The target is a DUF309 domain-containing protein from Bacillus.

Target sequence: MTYPVSYLLYLAHFHLDHDYFECHEILEEYWKNETQQKRDSVWVLLIQIAVSCYHHRRGNFKGAGKLLSKVQTQLKKNRKELFQLGIDPDRLSYLLLSRYQDILNQKEFRPFALPLNNPNVKNQYMQLARQFSISNWSDIRNRKYIVNRHSLRDRSSIIENRLKSLEKRHNSGAPAWKKC

Starting binder sequence: MRRLSESEITRRLMRRLRRFIRRNGANNLDALAKLFRDFMREYVPNYSRSFARKLLRRFVSEIEKSQ

In silico complex, binder last:
């Protein structure tokens, strides 16, 4: 296999159903079990991108921005690795800078594609998604659920958002990933 | 009619996967995906989306470890 299966699964989740939580879970497990666990590795960079998307979509602009504020340094360190993974590092840098500005301006999250410069990697993660079709990657109901969850996040009054921001600051030290 | 826990379903899937890998290796992704799909159809007909994704993640991670 040319690419790690975990990386292909990450790409499938990132592009097809926008399940950024699973993106984080699969690559974190890969990084811990199959690599030297270097904190400046390309895997940590990809994990940070997905976690930033997760927070941005949930309206946690502070958390999303903090993750992206350090990404340019990690991009620079991992240019060769990104290229070997079929990602254009210069287009990625440009894209993430734009995303960082969106976060600072508190713009609503919109899903996006990573800038792939090798059609072979896209073909492989698409094939993976077709092969594991029981997970309903392309099911329109799954896409509507993900989109509607975002719309429900845009729901409420300014008062509701203010209350949630206060609660998030109070609870941010205790979420389910406190030990991860 | 007996309902299996999520833990028991996971153990059964991983046992089948490890047996398959032991006999055939971990390089035939088409065959591995068929094993996963057949198992899910038989044992997880009304699964939650979250559980199915957790099973897929564990399945893929085991494939990775065996390569």

Every structure here, and every verdict on whether an edit helps, harms or preserves binding, is computed rather than measured.

If the binder is edited by R49L + E64Q, it is predicted to bind about as strongly as before. Both positions lie on its third helix. Arg49 hydrogen-bonds to the target's Asn142 and rests against Tyr145, while leucine makes no lasting contact. Gln64 keeps the glutamate's hydrogen bonds to the backbone of the target's Val5 and Ser6, but loses the bond to the Ser6 side chain and the contact with Glu34. These losses appear affordable, and the starting design remains the baseline.

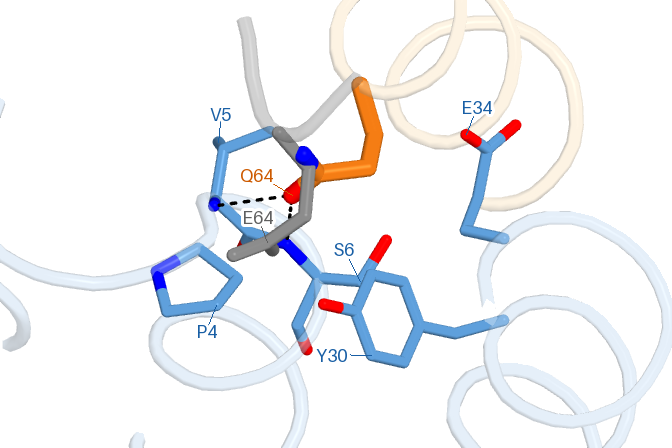
E64Q is shown with target Pro4, Val5, Ser6, Tyr30 and Glu34, with the old side chain in gray, the new one in orange and target residues in blue. Here and below, any dashes link polar atoms that lie close in one sampled model; only those that persist from model to model count as bonds in the text.

Variant M40Q + L56G is predicted to lower affinity sharply, and no reliable bound structure emerges. Met40, on the binder's second helix, has no regular target partner, but Leu56 on the third lies against the target's Leu9 and Phe132. Glycine removes that hydrophobic side chain and tends to destabilize helices. It is the likelier cause, although the pair cannot be separated. Neither edit is kept.

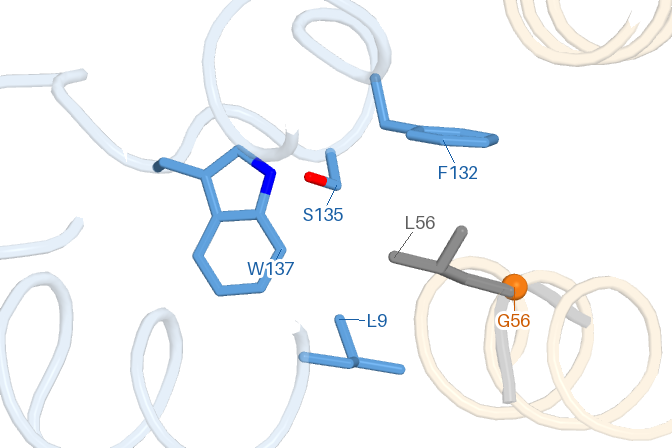
L56G, laid onto the earlier design's pose, is shown with target Leu9, Phe132, Ser135 and Trp137.

Carrying K54E, the binder is expected to attach more firmly. Lys54, on the third helix, only grazes the target's Glu22, and the glutamate has no steady partner, so contacts do not explain the gain. The new negative charge might ease repulsion within this arginine-rich helix. This variant becomes the baseline.

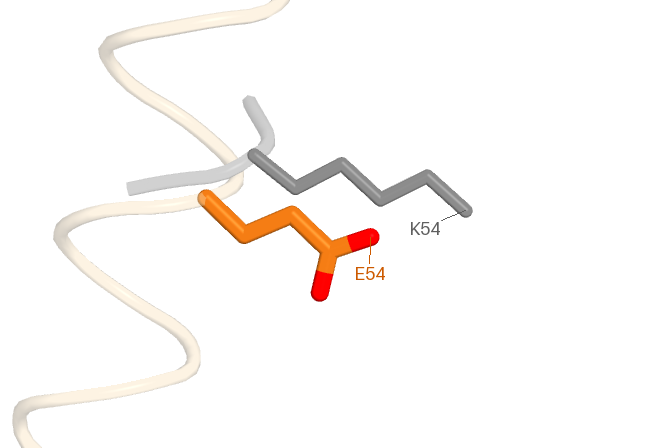
K54E is shown with no target residue near enough to draw.

The R49E + R53F variant's modelled grip is far looser, with no dependable pose. The binder's Arg53 forms salt bridges with the target's Asp17 and Asp19 and lies against His13, Glu22 and Ile146. Phenylalanine cannot pair with those acids, and Glu49 adds a negative charge to the same face of the helix. Since leucine was tolerated at 49, losing Arg53 is the stronger suspect. The baseline stands.

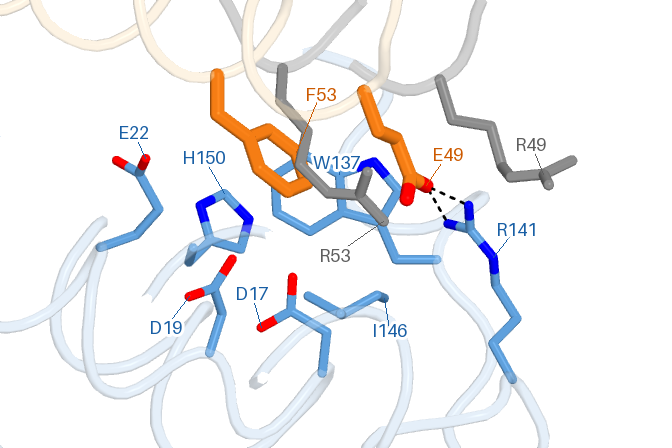
R49E + R53F is shown with target residues including Asp17, Asp19, Glu22, Arg141 and Ile146.

R37Q + E64V greatly weakens predicted binding and leaves the placement uncertain. Arg37, on the binder's second helix, hydrogen-bonds to the backbone of the target's Gln131, which the shorter glutamine may not reach. Valine at 64 has no polar group to continue the bonds to the target's Val5 and Ser6. Either loss could be responsible, and both edits are dropped.

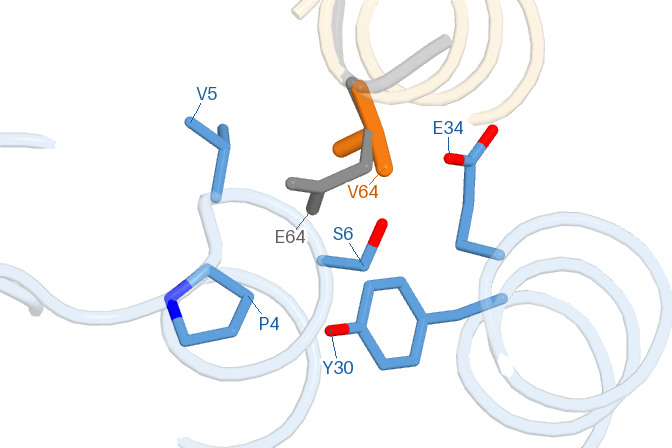
E64V, laid onto the earlier design's pose, is shown with target Pro4, Val5, Ser6, Tyr30 and Glu34.

With R53Y + S61L, the binder is predicted to bind much less strongly, again without a trustworthy pose. Ser61, on the third helix, touches only the target's Glu29. Tyrosine at 53 offers a hydroxyl but no positive charge for the target's Asp17 and Asp19, which suggests the same problem as with phenylalanine. The baseline is unchanged.

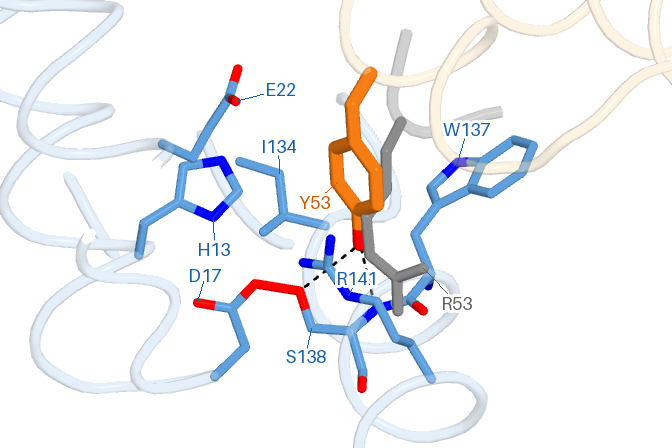
R53Y is shown with target residues including His13, Asp17, Glu22 and Trp137.

Variant R53H + K65R comes out as strongly affinity-lowering in the model. Histidine, shorter than arginine and mostly uncharged, keeps only the contact with the target's His13. Elsewhere, the binder's Arg57 loses its salt bridge to Glu25, and its Glu64 loses a hydrogen bond to Ser6. Arg65, near the binder's end, settles against the target's Glu34, which lysine merely brushed. The variant is discarded. Three replacements of Arg53 have now fared badly, each with a companion edit, which points to a need for its charge and reach.

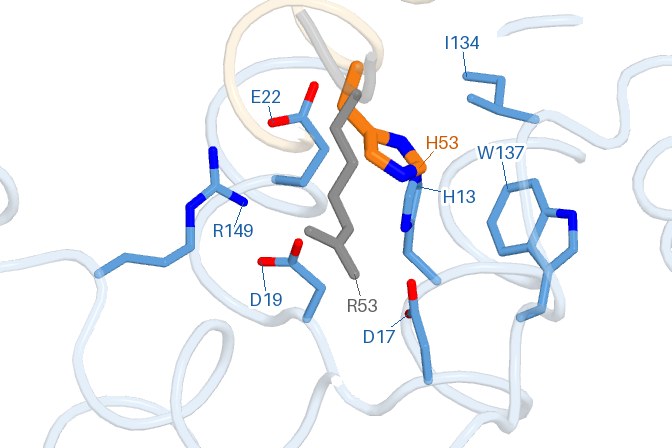
R53H is shown with target residues including His13, Asp17, Asp19, Glu22 and Arg149.

Carrying S61L + E64D, the binder should attach more firmly, according to the prediction. Leu61 spans the target's Ile26, Glu29 and Tyr30, where serine reached only Glu29. Asp64 retains the hydrogen bonds to the target's Val5 and Ser6 and now also presses against Val5. The binder's Val60 and Lys65 gain contacts with Ser6 and Glu34, respectively. More hydrophobic coverage beside a shorter polar anchor plausibly gives a snugger fit, though neither edit can take sole credit. The result also suggests that tyrosine was the trouble in R53Y + S61L. Both edits join K54E in the baseline.

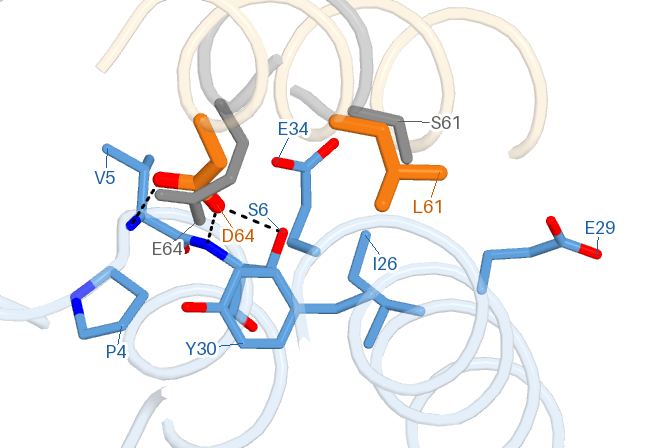
S61L + E64D is shown with target Pro4, Val5, Ser6, Ile26, Glu29, Tyr30 and Glu34.

The S50A variant's predicted grip is essentially no tighter or looser than before. Ser50, early in the binder's third helix, hydrogen-bonds to the target's Tyr145, while alanine has no stable contact. The pose shifts, and the binder's Arg53 moves closer to Asp19 and away from the like charge of the target's Arg149. That may offset the lost bond, or the bond may simply matter little. The edit is not kept.

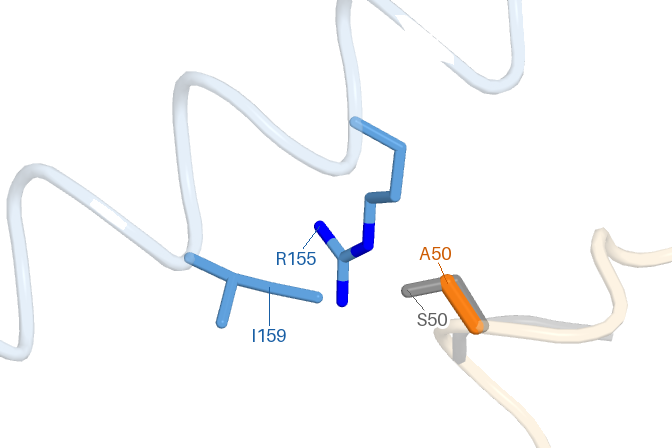
S50A is shown with target Arg155 and Ile159, with the old binder laid onto the new pose.

S50A + A52G leaves computed binding about unchanged. This time Ala50 stays against the target's Tyr145, without the hydrogen bond. Position 52 has no steady target contact as alanine or glycine, which may be why glycine is tolerated here on the same helix as Leu56. The baseline holds.

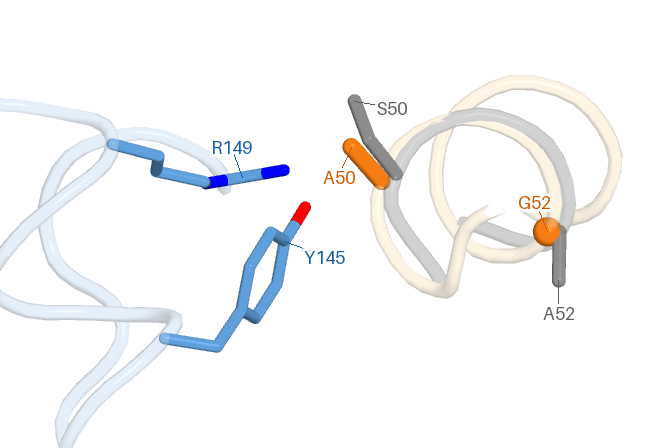
S50A + A52G is shown with target Tyr145 and Arg149.

If edited by A33D, the binder is expected to bind far less strongly. Ala33, on the second helix, fits against the target's Gln131 and Phe132. Aspartate touches the same residues, but probably pays heavily for shedding water beside an aromatic ring without a charged partner. Farther off, the binder's Ser50 loses its bond to Tyr145, Leu61 leaves Ile26, and both Leu61 and Lys65 pick up the target's Asn33. This single edit is rejected.

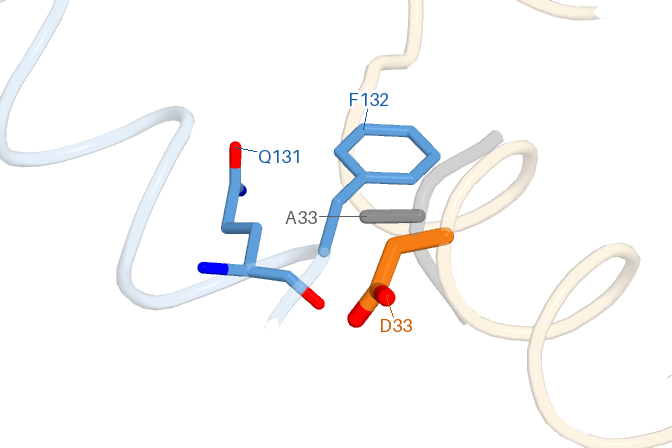
A33D is shown with target Gln131 and Phe132.

Variant F36Y is predicted to be affinity-preserving. Either ring at this second-helix position lies against the target's Phe132, so the added hydroxyl seems to be accommodated. The binder's Leu61 loses contact with Ile26 at no evident cost. The baseline keeps phenylalanine.

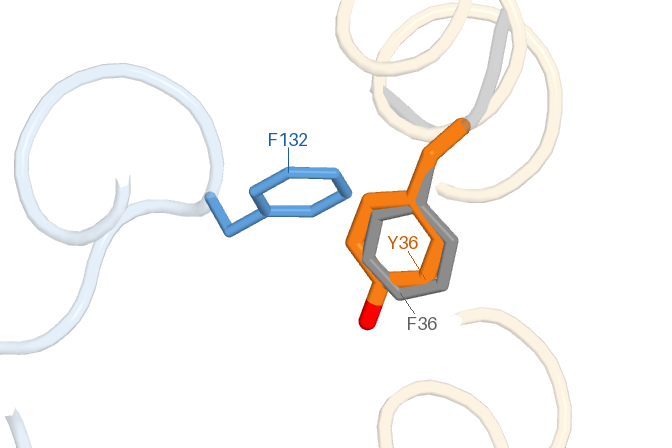
F36Y is shown with target Phe132, with the old binder laid onto the new pose.

Carrying T10L, the modelled binder attaches with roughly equal firmness. Thr10, on the first helix, has no persistent target contact, whereas leucine reaches the target's Leu163. An isolated hydrophobic contact outside the main site apparently adds little, and the edit is set aside.

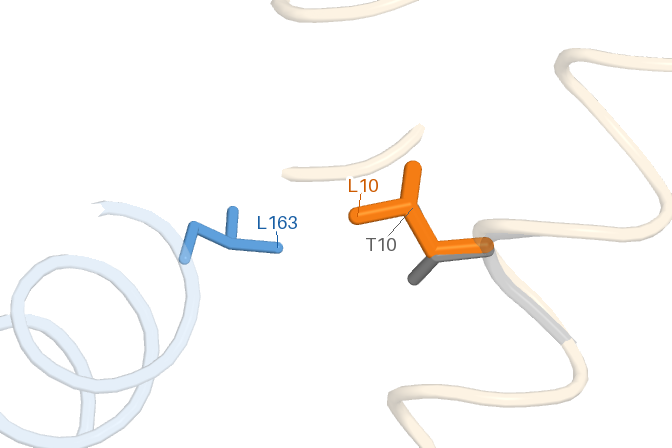
T10L is shown with target Leu163, with the old binder laid onto the new pose.

The R49I + Q67R variant's expected grip is much the same as the baseline's. Ile49 gives up the hydrogen bond to the target's Asn142 but rests on both Asn142 and Tyr145, again suggesting that arginine is optional here. At the binder's tip, Arg67 just skims the target's Thr2 and Val5, where glutamine had no steady partner. Neither edit is adopted.

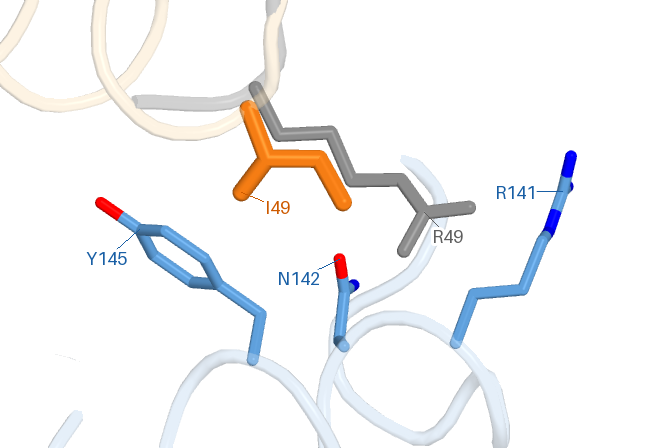
R49I is shown with target Arg141, Asn142 and Tyr145.

N24H + S50A leaves predicted binding about where it was. Position 24, on the binder's first helix, stays clear of the target with either side chain. Ala50 lies against the target's Tyr145 and hydrogen-bonds to it through the backbone, and the binder's Arg49 also touches that ring. The serine hydroxyl again looks dispensable. The baseline stays.

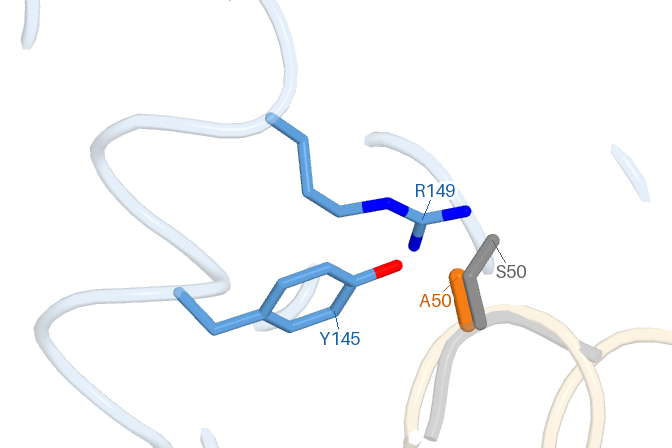
S50A is shown with target Tyr145 and Arg149.

With L32A, the binder is predicted to bind about as strongly. Leu32, on the second helix, is only at the fringe of the target's Phe132, and alanine loses even that touch. The pose shifts: the binder's Ser50, Val60 and Leu61 each lose an interaction, while Arg53 gains contact with the target's Asp19, and Leu61 and Lys65 with Asn33. These exchanges seem to balance, and the edit is not retained.

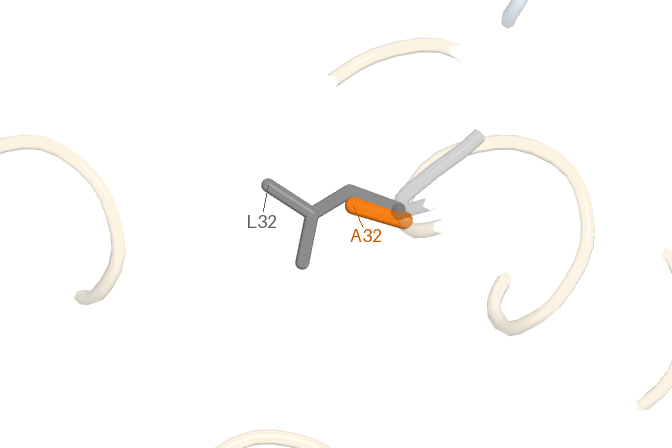
L32A is shown with no target residue near enough to draw.

Variant S50T is computed to be affinity-preserving. Threonine keeps the serine's hydrogen bond and contact with the target's Tyr145 and adds a backbone hydrogen bond. As with alanine, altering the bonding at this edge seems to make little difference. The baseline keeps serine.

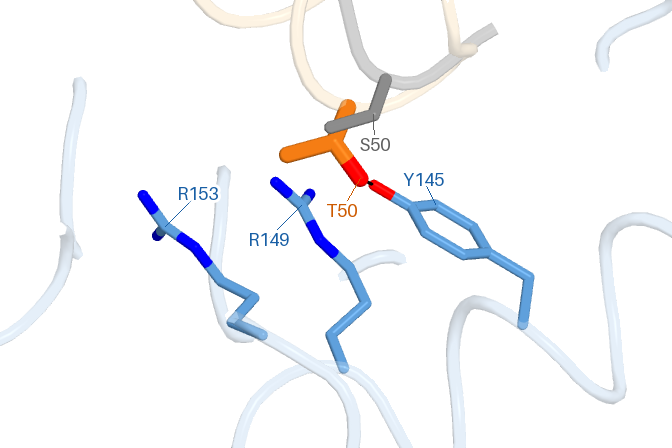
S50T is shown with target Tyr145, Arg149 and Arg153.

Carrying Q67K, the binder is expected to attach about as firmly as before. Neither side chain at its tip holds a target contact, so the added charge probably just faces water. The edit is left out.

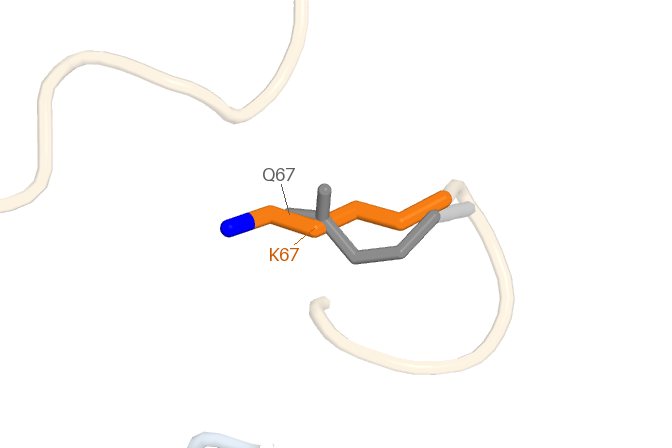
Q67K is shown with no target residue near enough to draw.

The best design overall is therefore K54E + S61L + E64D. It is predicted to bind far better than the starting design, with a confidently modelled interface.

Final binder sequence: MRRLSESEITRRLMRRLRRFIRRNGANNLDALAKLFRDFMREYVPNYSRSFARELLRRFVLEIDKSQ

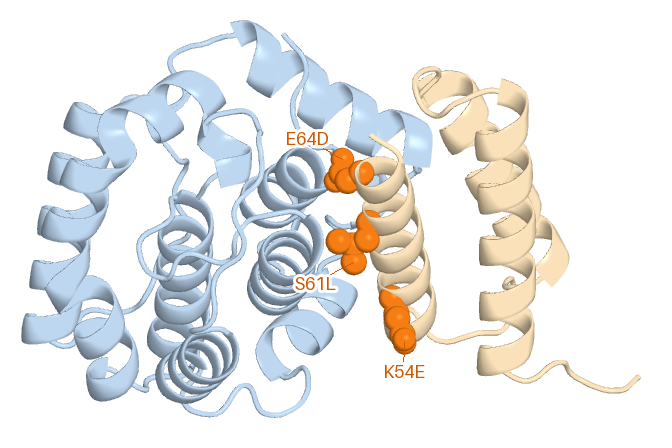
The final complex is shown with the target in pale blue, the binder in pale orange and the side chains that differ from the start as orange spheres.

The predictions favor a binder that meets this target with its second and third helices. Around the target's Phe132 and Leu9, they favor a largely hydrophobic face: a small, uncharged residue at binder position 33, an aromatic ring at 36 and leucine at 56, supported by Leu29, Phe59 and Val60. They favor arginine at 53 for the target's Asp17 and Asp19. The binder's Arg57 pairs with Glu22, and its Asp30 and Arg37 hydrogen-bond to Gln131, though none of these was tested alone. Toward the end of the third helix, the preferred combination is leucine at 61 over the target's Ile26 and Tyr30, with aspartate at 64 bonding to Val5 and Ser6. Glutamate is preferred to lysine at 54, despite lacking a steady contact.

Binder positions 10, 24, 32, 49, 50, 52 and 67 accept some substitutions with little predicted effect. The clearest thing to avoid is aspartate at 33, against the target's Phe132. On the less direct evidence of paired edits, the predictions also discourage replacing Arg53 with a ring, stripping Leu56 to glycine, and disturbing the hydrogen-bonding residues at 37 and 64 together.